# Supplementary Note: Single-Residue Variants of a 63-Residue Minibinder Against a *Nonlabens* Sorting Domain

## Target and starting design

The target was a secretion system C-terminal sorting domain-containing protein from *Nonlabens*, and the sequence below may be one domain of it. Structures and outcomes alike were computed by a model judging the interface, not measured, and whether any of these designs really binds is unknown.

Target sequence: MKILILSFLLGVMGFSSNAIPLEQPTTVHFQLVQKPEKMTLLANPIKDGTLKLSFEHVRSESVNVVIINSLGKRVFESKRSLNNQTQVFDVSSLASGIYFLRVNTDQSNFVKKLIVQ

Starting binder sequence: SAKEKFFEMLKQLPPDGQAYFLSMYEFAKSWFNNYAGPLSEEDEEEFFDTLIAFLKEYEKARQ

A model of the two together, with the target as the first chain:
């Protein structure tokens, strides 16, 4: 019987003393925060074994890229620092076909249909 | 929607094909949800479009 699992969370309330005055927005502060991260898959289908991803409004420091084939097998995995808006990966080892492209950052999760020719 | 289309096509497969694609759907869904959080509506459509593409390749191969 796993009744004790819920008691673990009761200690969280101690942070209510964090009564920092709400910063009164003079104008612009909260408008700059709300753009979601965006990823675009460039050059799909891939014809030269090169996966190109474009990122916009990115606040994350890194990205993890995973490619899954039609059998559910992970056939590519790479983690990279997001230094530039465009990230390029060598996927020339992939056979022609259709794949899941999973791309996740610290804040976002993206899925695209990847076509390799 | 691509989700509705996928499940409609799934129902038309033989039982072992249905079991295979259900397990692939559950594996992929669980794997995506374990990372950064839920997919956007646009990416969820891409997810099901990709499953549909796999299903079409499966049907083609078994003929």
């Amino acid at each position: 019987m796993k009744i004790l699992i819920l008691s673990f969370l009761l200690g969280v309330m101690g942070f209510s003393s964090n009564a920092i005055p709400l910063e009164q927005p003079t104008t612009v502060h909260f408008q700059l925060v709300q753009k979601p991260e965006k990823m675009t898959l460039l050059a799909n289908p891939i014809k030269d074994g090169t996966l190109k991803l474009s990122f916009e409004h990115v606040r994350s420091e890194s990205v993890n890229v995973v490619i899954i084939n039609s059998l559910g097998k992970r056939v590519f995995e790479s983690k990279r620092s997001l230094n530039n808006q465009t990230q390029v990966f060598d996927v020339s080892s992939l056979a022609s076909g259709i794949y899941f492209l999973r791309v996740n950052t610290d804040q976002s999760n993206f899925v695209k249909k990847l076509i390799v020719q | 929607s691509a989700k509705e289309k996928f499940f409609e096509m799934l129902k038309q497969l033989p039982p072992d094909g249905q079991a295979y694609f259900l397990s692939m759907y559950e594996f992929a869904k669980s794997w995506f949800n374990n990372y950064a959080g839920p997919l956007s509506e646009e990416d969820e459509e891409e997810f099901f479009d990709t499953l549909i593409a796999f299903l079409k390749e499966y049907e083609k191969a078994r003929q």

The binder lay across target strands and a neighbouring loop, using helix 2, helix 3 and the loop between them. From helix 3, F47, T50, L51 and F54 packed around target F100, and A53 sat on target I98. From helix 2, W31 covered target V66, I68 and R102, while Y20 and M24 reached target S70 and L71. In the connecting loop, A36 and L39 met target residues around N109. D43, at the start of helix 3, formed a salt bridge with target K112. Each variant below carried one mutation in the incumbent, the best design up to that point.

## F54L

Binder F54, in helix 3, packed on target N69, S70, I98, Y99 and F100, a largely hydrophobic patch with a polar edge. The mutation to leucine kept a greasy side chain but removed the ring. It was predicted to be deleterious, and the starting design remained the incumbent. The model could not place the variant confidently, so its new contacts cannot be read. Leucine probably covers this broad patch less well than the flat aromatic ring.

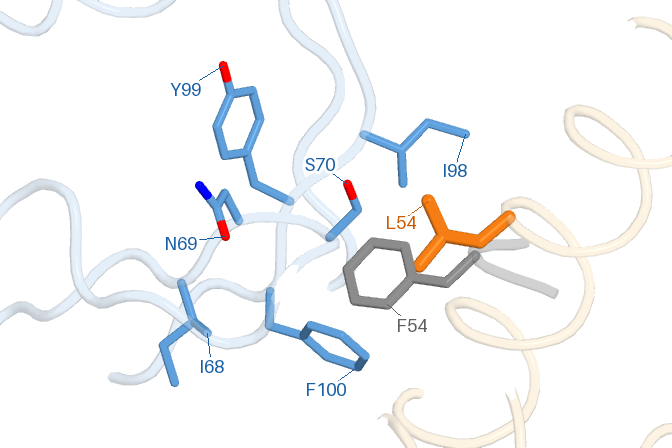
Close-up of F54L, with the old side chain in gray, the new one in orange and target residues I68, N69, S70, I98, Y99 and F100 in blue. Each close-up shows one of several predicted models, with close polar atoms joined by dashes; the text counts only contacts that most of the models share.

## E57Y

One turn further along helix 3, binder E57 lay at the margin of the interface, with only marginal contact to target S70 and I98. Tyrosine replaced its negative charge with a large aromatic side chain. Predicted binding was reduced, and the mutation was not carried forward. No trustworthy placement emerged for the variant, and the slight contacts of the original glutamate do not explain the loss.

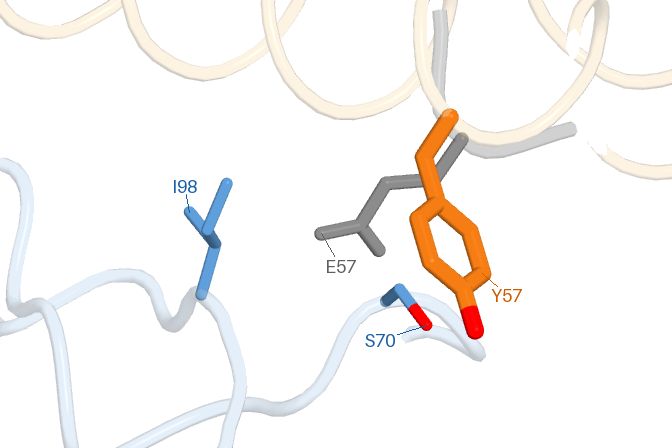
Close-up of E57Y, with target residues S70 and I98 drawn.

## F32A

Binder F32, in helix 2, packed on target R102 and V111, and its backbone hydrogen-bonded to target N109. Alanine removed nearly all of the side chain. Predicted binding was essentially unchanged, so the incumbent stayed in place. The modelled pose shifted, A32 made no steady contact with the target, and neighbouring W31 lost its packing on target I68. That the prediction held despite these losses suggests that the phenylalanine ring contributed little here.

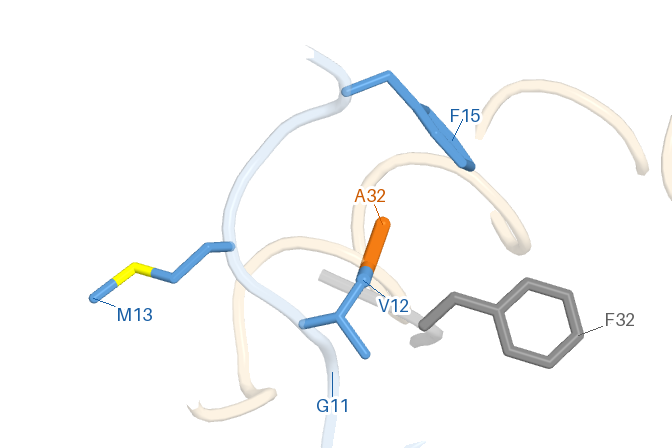
Close-up of F32A, with the old binder laid onto the new pose and target residues G11, V12, M13 and F15 drawn.

## F47L

Binder F47, in helix 3, packed its ring on the ring of target F100. As at position 54, leucine offered a hydrophobic replacement without aromaticity. The mutation was expected to hurt binding, and the incumbent was retained. The variant's pose was too uncertain to interpret in detail. One plausible reading is that an aromatic side chain suits the surface of target F100 better than a branched aliphatic one.

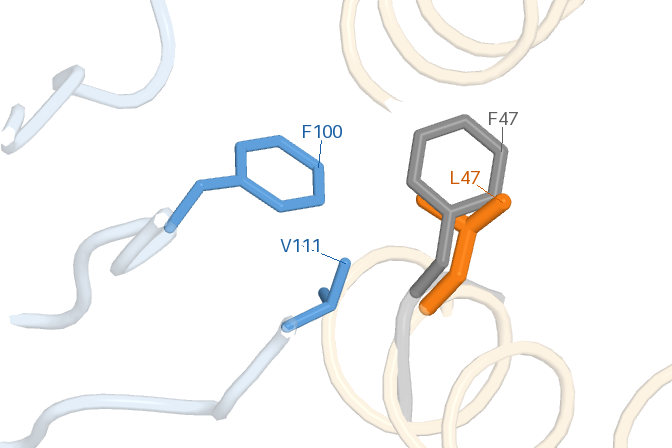
Close-up of F47L, with target residues F100 and V111 drawn.

## A53P

Binder A53, a small residue within helix 3, packed on target I98. The mutation introduced proline at this position. It was predicted to diminish binding severely, and the starting design was kept. The variant had no reliable modelled position. Proline lacks the backbone NH that helices use for hydrogen bonding, so it likely disturbed the helix that presents several of the binder's contacts.

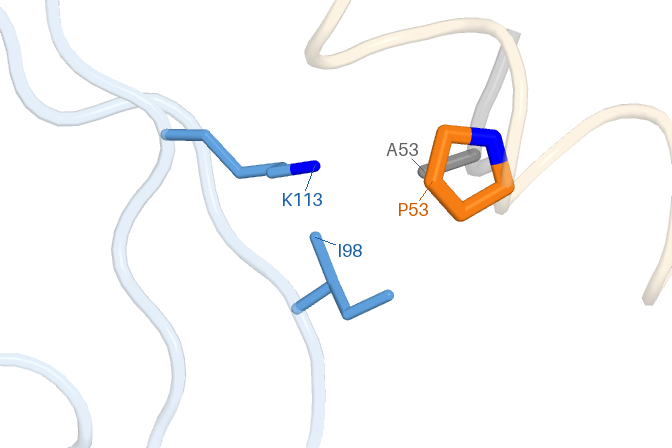
Close-up of A53P, with the variant laid onto the earlier design's pose and target residues I98 and K113 drawn.

## F47Y

This variant returned to binder F47 and its packing on target F100, this time keeping the ring and adding a hydroxyl group. The change was predicted to be neutral, and the incumbent was not replaced. Y47 packed on target F100 and also on V111, but W31 lost contact with target I68, and F32 and Y35 both lost contact with target R102. Retaining the aromatic ring may be why tyrosine was tolerated where leucine was not.

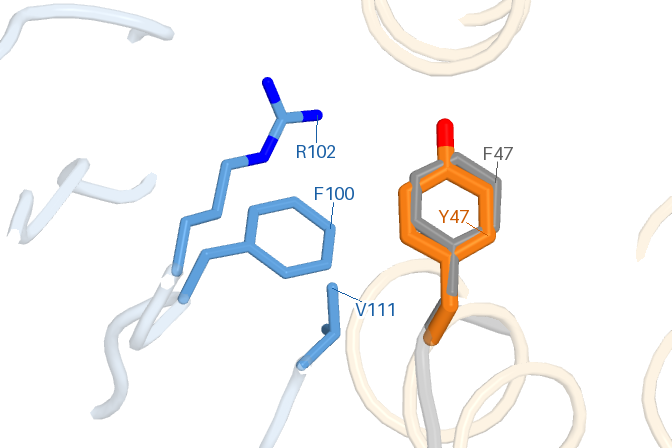
Close-up of F47Y, with target residues F100, R102 and V111 drawn.

## T50Y

Binder T50, in helix 3, packed on target F100 and K113 with a compact side chain. Tyrosine put a much larger aromatic group in the same place. Binding was predicted to fall sharply, and the mutation was dropped. The model gave no dependable arrangement for Y50. The added bulk was probably difficult to fit where threonine already lay close to the target.

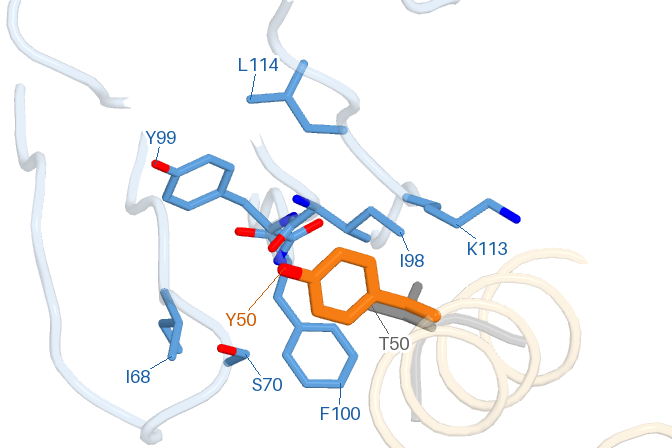
Close-up of T50Y, with the variant laid onto the earlier design's pose and target residues I68, S70, I98, Y99, F100, K113 and L114 drawn.

## N33W

Binder N33, at the start of the loop after helix 2, had no steady contact with the target. The mutation exchanged its small polar side chain for a large aromatic one. Predicted binding was unchanged, and the incumbent stood. W33 also found no steady partner on the target, while neighbouring Y35 lost its packing on target N104. A side chain that does not reach the target has little direct means of improving the interface, whatever its size.

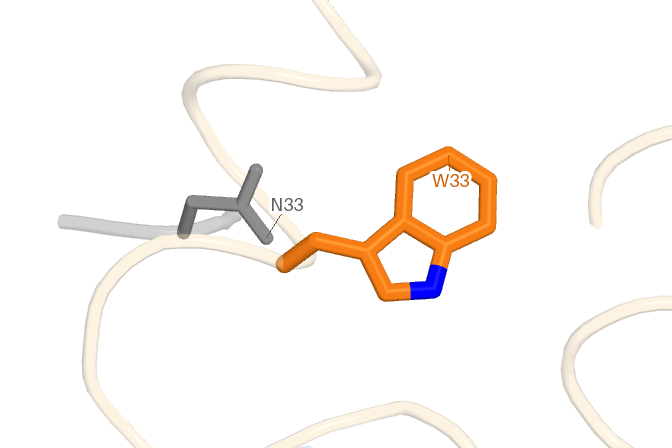
Close-up of N33W, in which no target residue is close enough to be drawn.

## F54V

Binder F54, with its wide contact across target N69, S70, I98, Y99 and F100, was next mutated to valine, a smaller side chain than either phenylalanine or leucine. A large loss of binding was predicted, and F54 was kept. The model again failed to settle on a pose. Valine is probably too small to fill the space occupied by the phenylalanine.

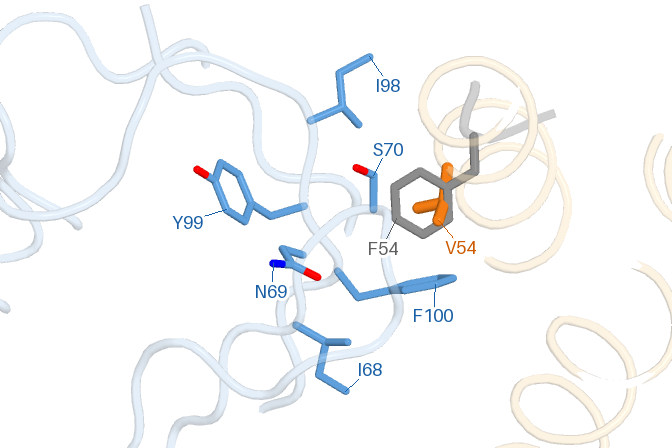
Close-up of F54V, with target residues I68, N69, S70, I98, Y99 and F100 drawn.

## F47R

At binder position 47, where phenylalanine packed on target F100, arginine brought a long, positively charged side chain. The mutation was predicted to be strongly deleterious, and the incumbent was unchanged. Its placement was not confident enough to name any new contacts. Arginine sacrifices the hydrophobic ring and would put a positive charge against a greasy surface, which likely accounts for the penalty.

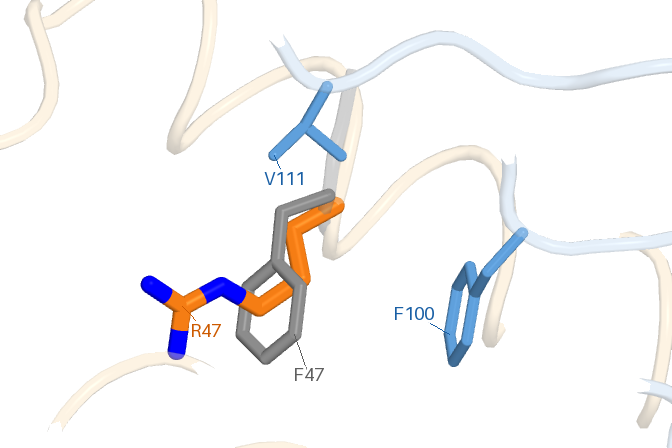
Close-up of F47R, with target residues F100 and V111 drawn.

## F54W

Tryptophan at binder position 54 preserved aromaticity but enlarged the side chain that packed on target N69, S70, I98, Y99 and F100. Predicted binding was greatly reduced, so phenylalanine remained. No confident position was found for W54. Since tryptophan is larger and valine and leucine are smaller or lack a ring, the site appears to be sensitive to size as well as aromaticity.

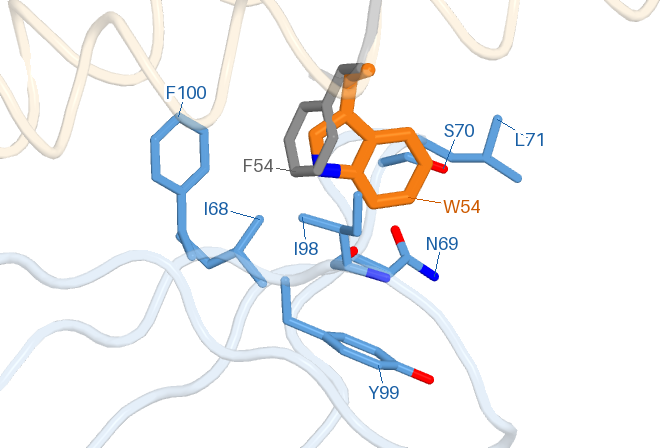
Close-up of F54W, with the variant laid onto the earlier design's pose and target residues I68, N69, S70, L71, I98, Y99 and F100 drawn.

## E46A

Binder E46, in helix 3, packed on target K112, and its side chain hydrogen-bonded to the backbone of target K113. Alanine removed both the charge and the hydrogen-bonding group. The mutation was predicted to be beneficial, and E46A became the new incumbent. A46 kept only light contact with target V111, K112 and K113, but binder D49 gained a salt bridge with target K113. That new charge pairing may have more than offset the lost hydrogen bond.

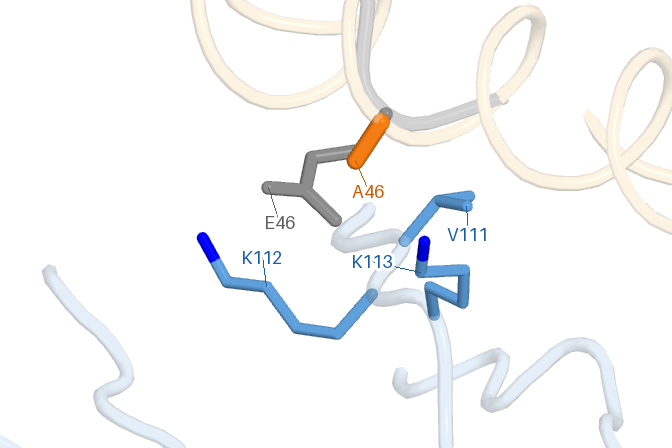
Close-up of E46A, with target residues V111, K112 and K113 drawn.

## A36Q

In the E46A incumbent, binder A36 sat in the loop between helices 2 and 3 and packed on target S108. Glutamine gave this position a longer side chain with a polar amide. The change was predicted to boost binding strongly, and the design carrying both E46A and A36Q became the incumbent. Q36 packed on and hydrogen-bonded to target N104, its side chain hydrogen-bonded to the backbone of target T105, and its backbone hydrogen-bonded to that of target S108. W31 also gained packing on target F100. The amide probably suits this polar target loop, where alanine's methyl group could not form such side-chain bonds.

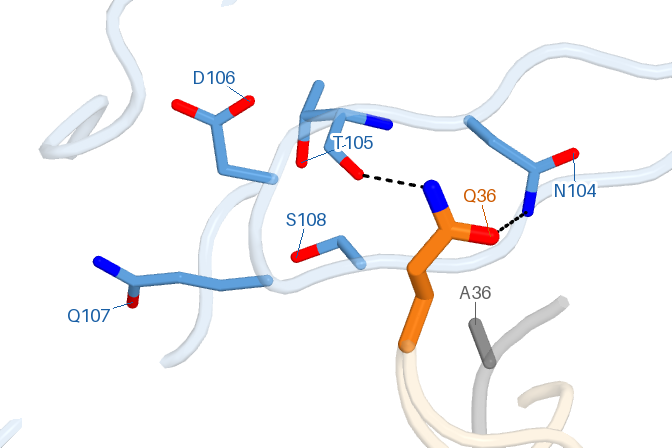
Close-up of A36Q, with the old binder laid onto the new pose and target residues N104, T105, D106, Q107 and S108 drawn.

## Q36G

The same position was then changed to glycine, which removed the whole side chain that had engaged target N104 and T105. Predicted binding was reduced, and Q36 stayed in the incumbent. G36 only grazed target Q107, S108 and N109. Y35 gained a backbone hydrogen bond to target N109, but W31 lost its packing on target F100. The result is consistent with the glutamine side chain being a real contributor to the modelled interface.

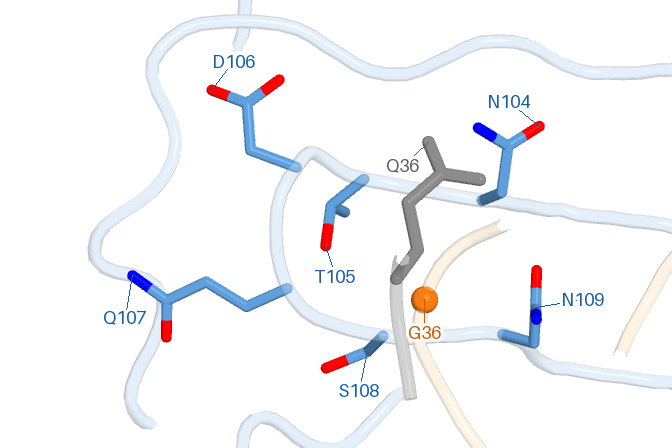
Close-up of Q36G, with target residues N104, T105, D106, Q107, S108 and N109 drawn.

## F54Y

Tyrosine at binder position 54 retained the phenylalanine ring and added one hydroxyl group, facing the same target residues, N69, S70, I98, Y99 and F100. It was expected to hurt binding badly, and F54 was retained. Y54 had no confident pose from which to read contacts. The extra polar group may be poorly accommodated in this close, mostly hydrophobic packing.

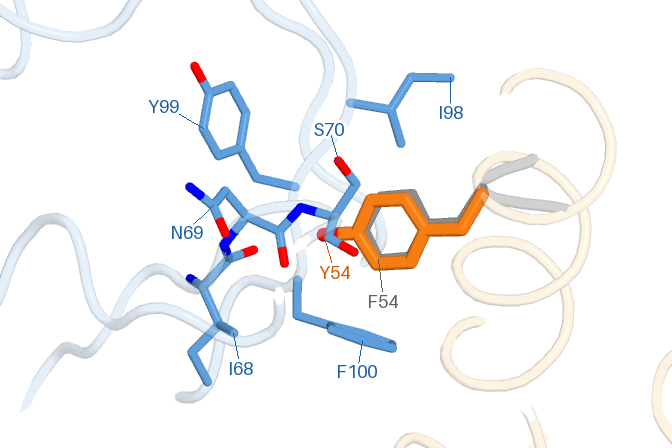
Close-up of F54Y, with the variant laid onto the earlier design's pose and target residues I68, N69, S70, I98, Y99 and F100 drawn.

## F32L

By this stage binder F32, in helix 2, made only slight contact with target N109. Leucine kept the position hydrophobic but made it non-aromatic. Predicted binding was improved, and F32L joined E46A and A36Q in the incumbent. L32 itself had no steady contact with the target, while F27, earlier in the same helix, gained packing on target G72. These contacts do not fully explain the gain.

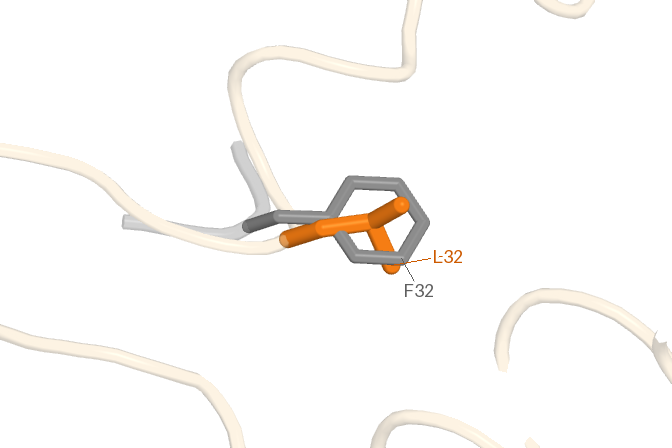
Close-up of F32L, in which no target residue is close enough to be drawn.

## N34P

In this incumbent, binder N34, in the loop after helix 2, packed on and hydrogen-bonded to target N109. Proline replaced its polar amide with a rigid hydrophobic ring. The mutation was predicted to be deleterious, and N34 was kept. P34 made no steady contact with the target, although A28 gained packing on F100. Losing the polar side chain that met target N109 is a likely cause.

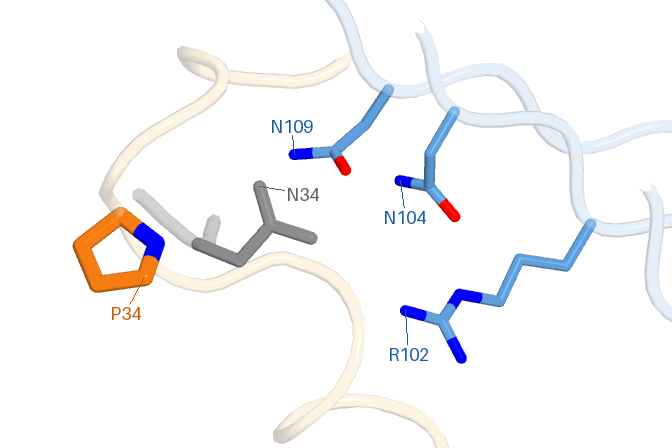
Close-up of N34P, with target residues R102, N104 and N109 drawn.

## Final design

The best design carried E46A, A36Q and F32L, and its predicted binding was far better than that of the starting design. The modelled interface was confident.

Final binder sequence: SAKEKFFEMLKQLPPDGQAYFLSMYEFAKSWLNNYQGPLSEEDEEAFFDTLIAFLKEYEKARQ

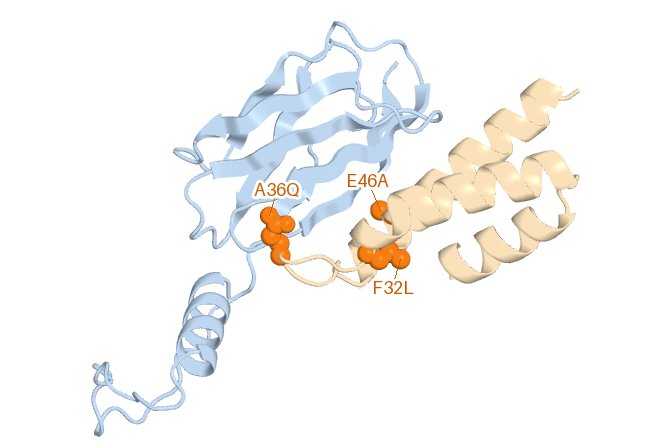
The whole final complex, with the target in pale blue, the binder in pale orange and the side chains that differ from the start shown as orange spheres.

## What this target wants from a binder

The predictions favor a hydrophobic core on helix 3 set against target I98, Y99 and F100. Position 54 was the most exacting: phenylalanine was preferred over leucine, valine, tryptophan and tyrosine, so both size and greasy character seem to matter. Position 47 needs an aromatic ring, with phenylalanine and tyrosine predicted to be equivalent, and leucine and especially arginine best avoided. Positions 50 and 53 favor the small residues already present; a bulky tyrosine at 50 and a proline at 53 were both strongly disfavored.

The loop between the helices calls for polar side chains. Glutamine at 36 reaches target N104 and T105, and was preferred over both alanine and glycine. Asparagine at 34 pairs with target N109, a role proline did not fill.

Near target K112 and K113, acidic residues can help, but position matters. D43 keeps a salt bridge with target K112, whereas E46 was better replaced by alanine. At position 32, leucine was favored late and alanine was neutral in an earlier background, so the preference there is less certain. W31, L39 and L51 also make hydrophobic contacts in the final model, but they were never varied, and their importance is inferred from those contacts alone.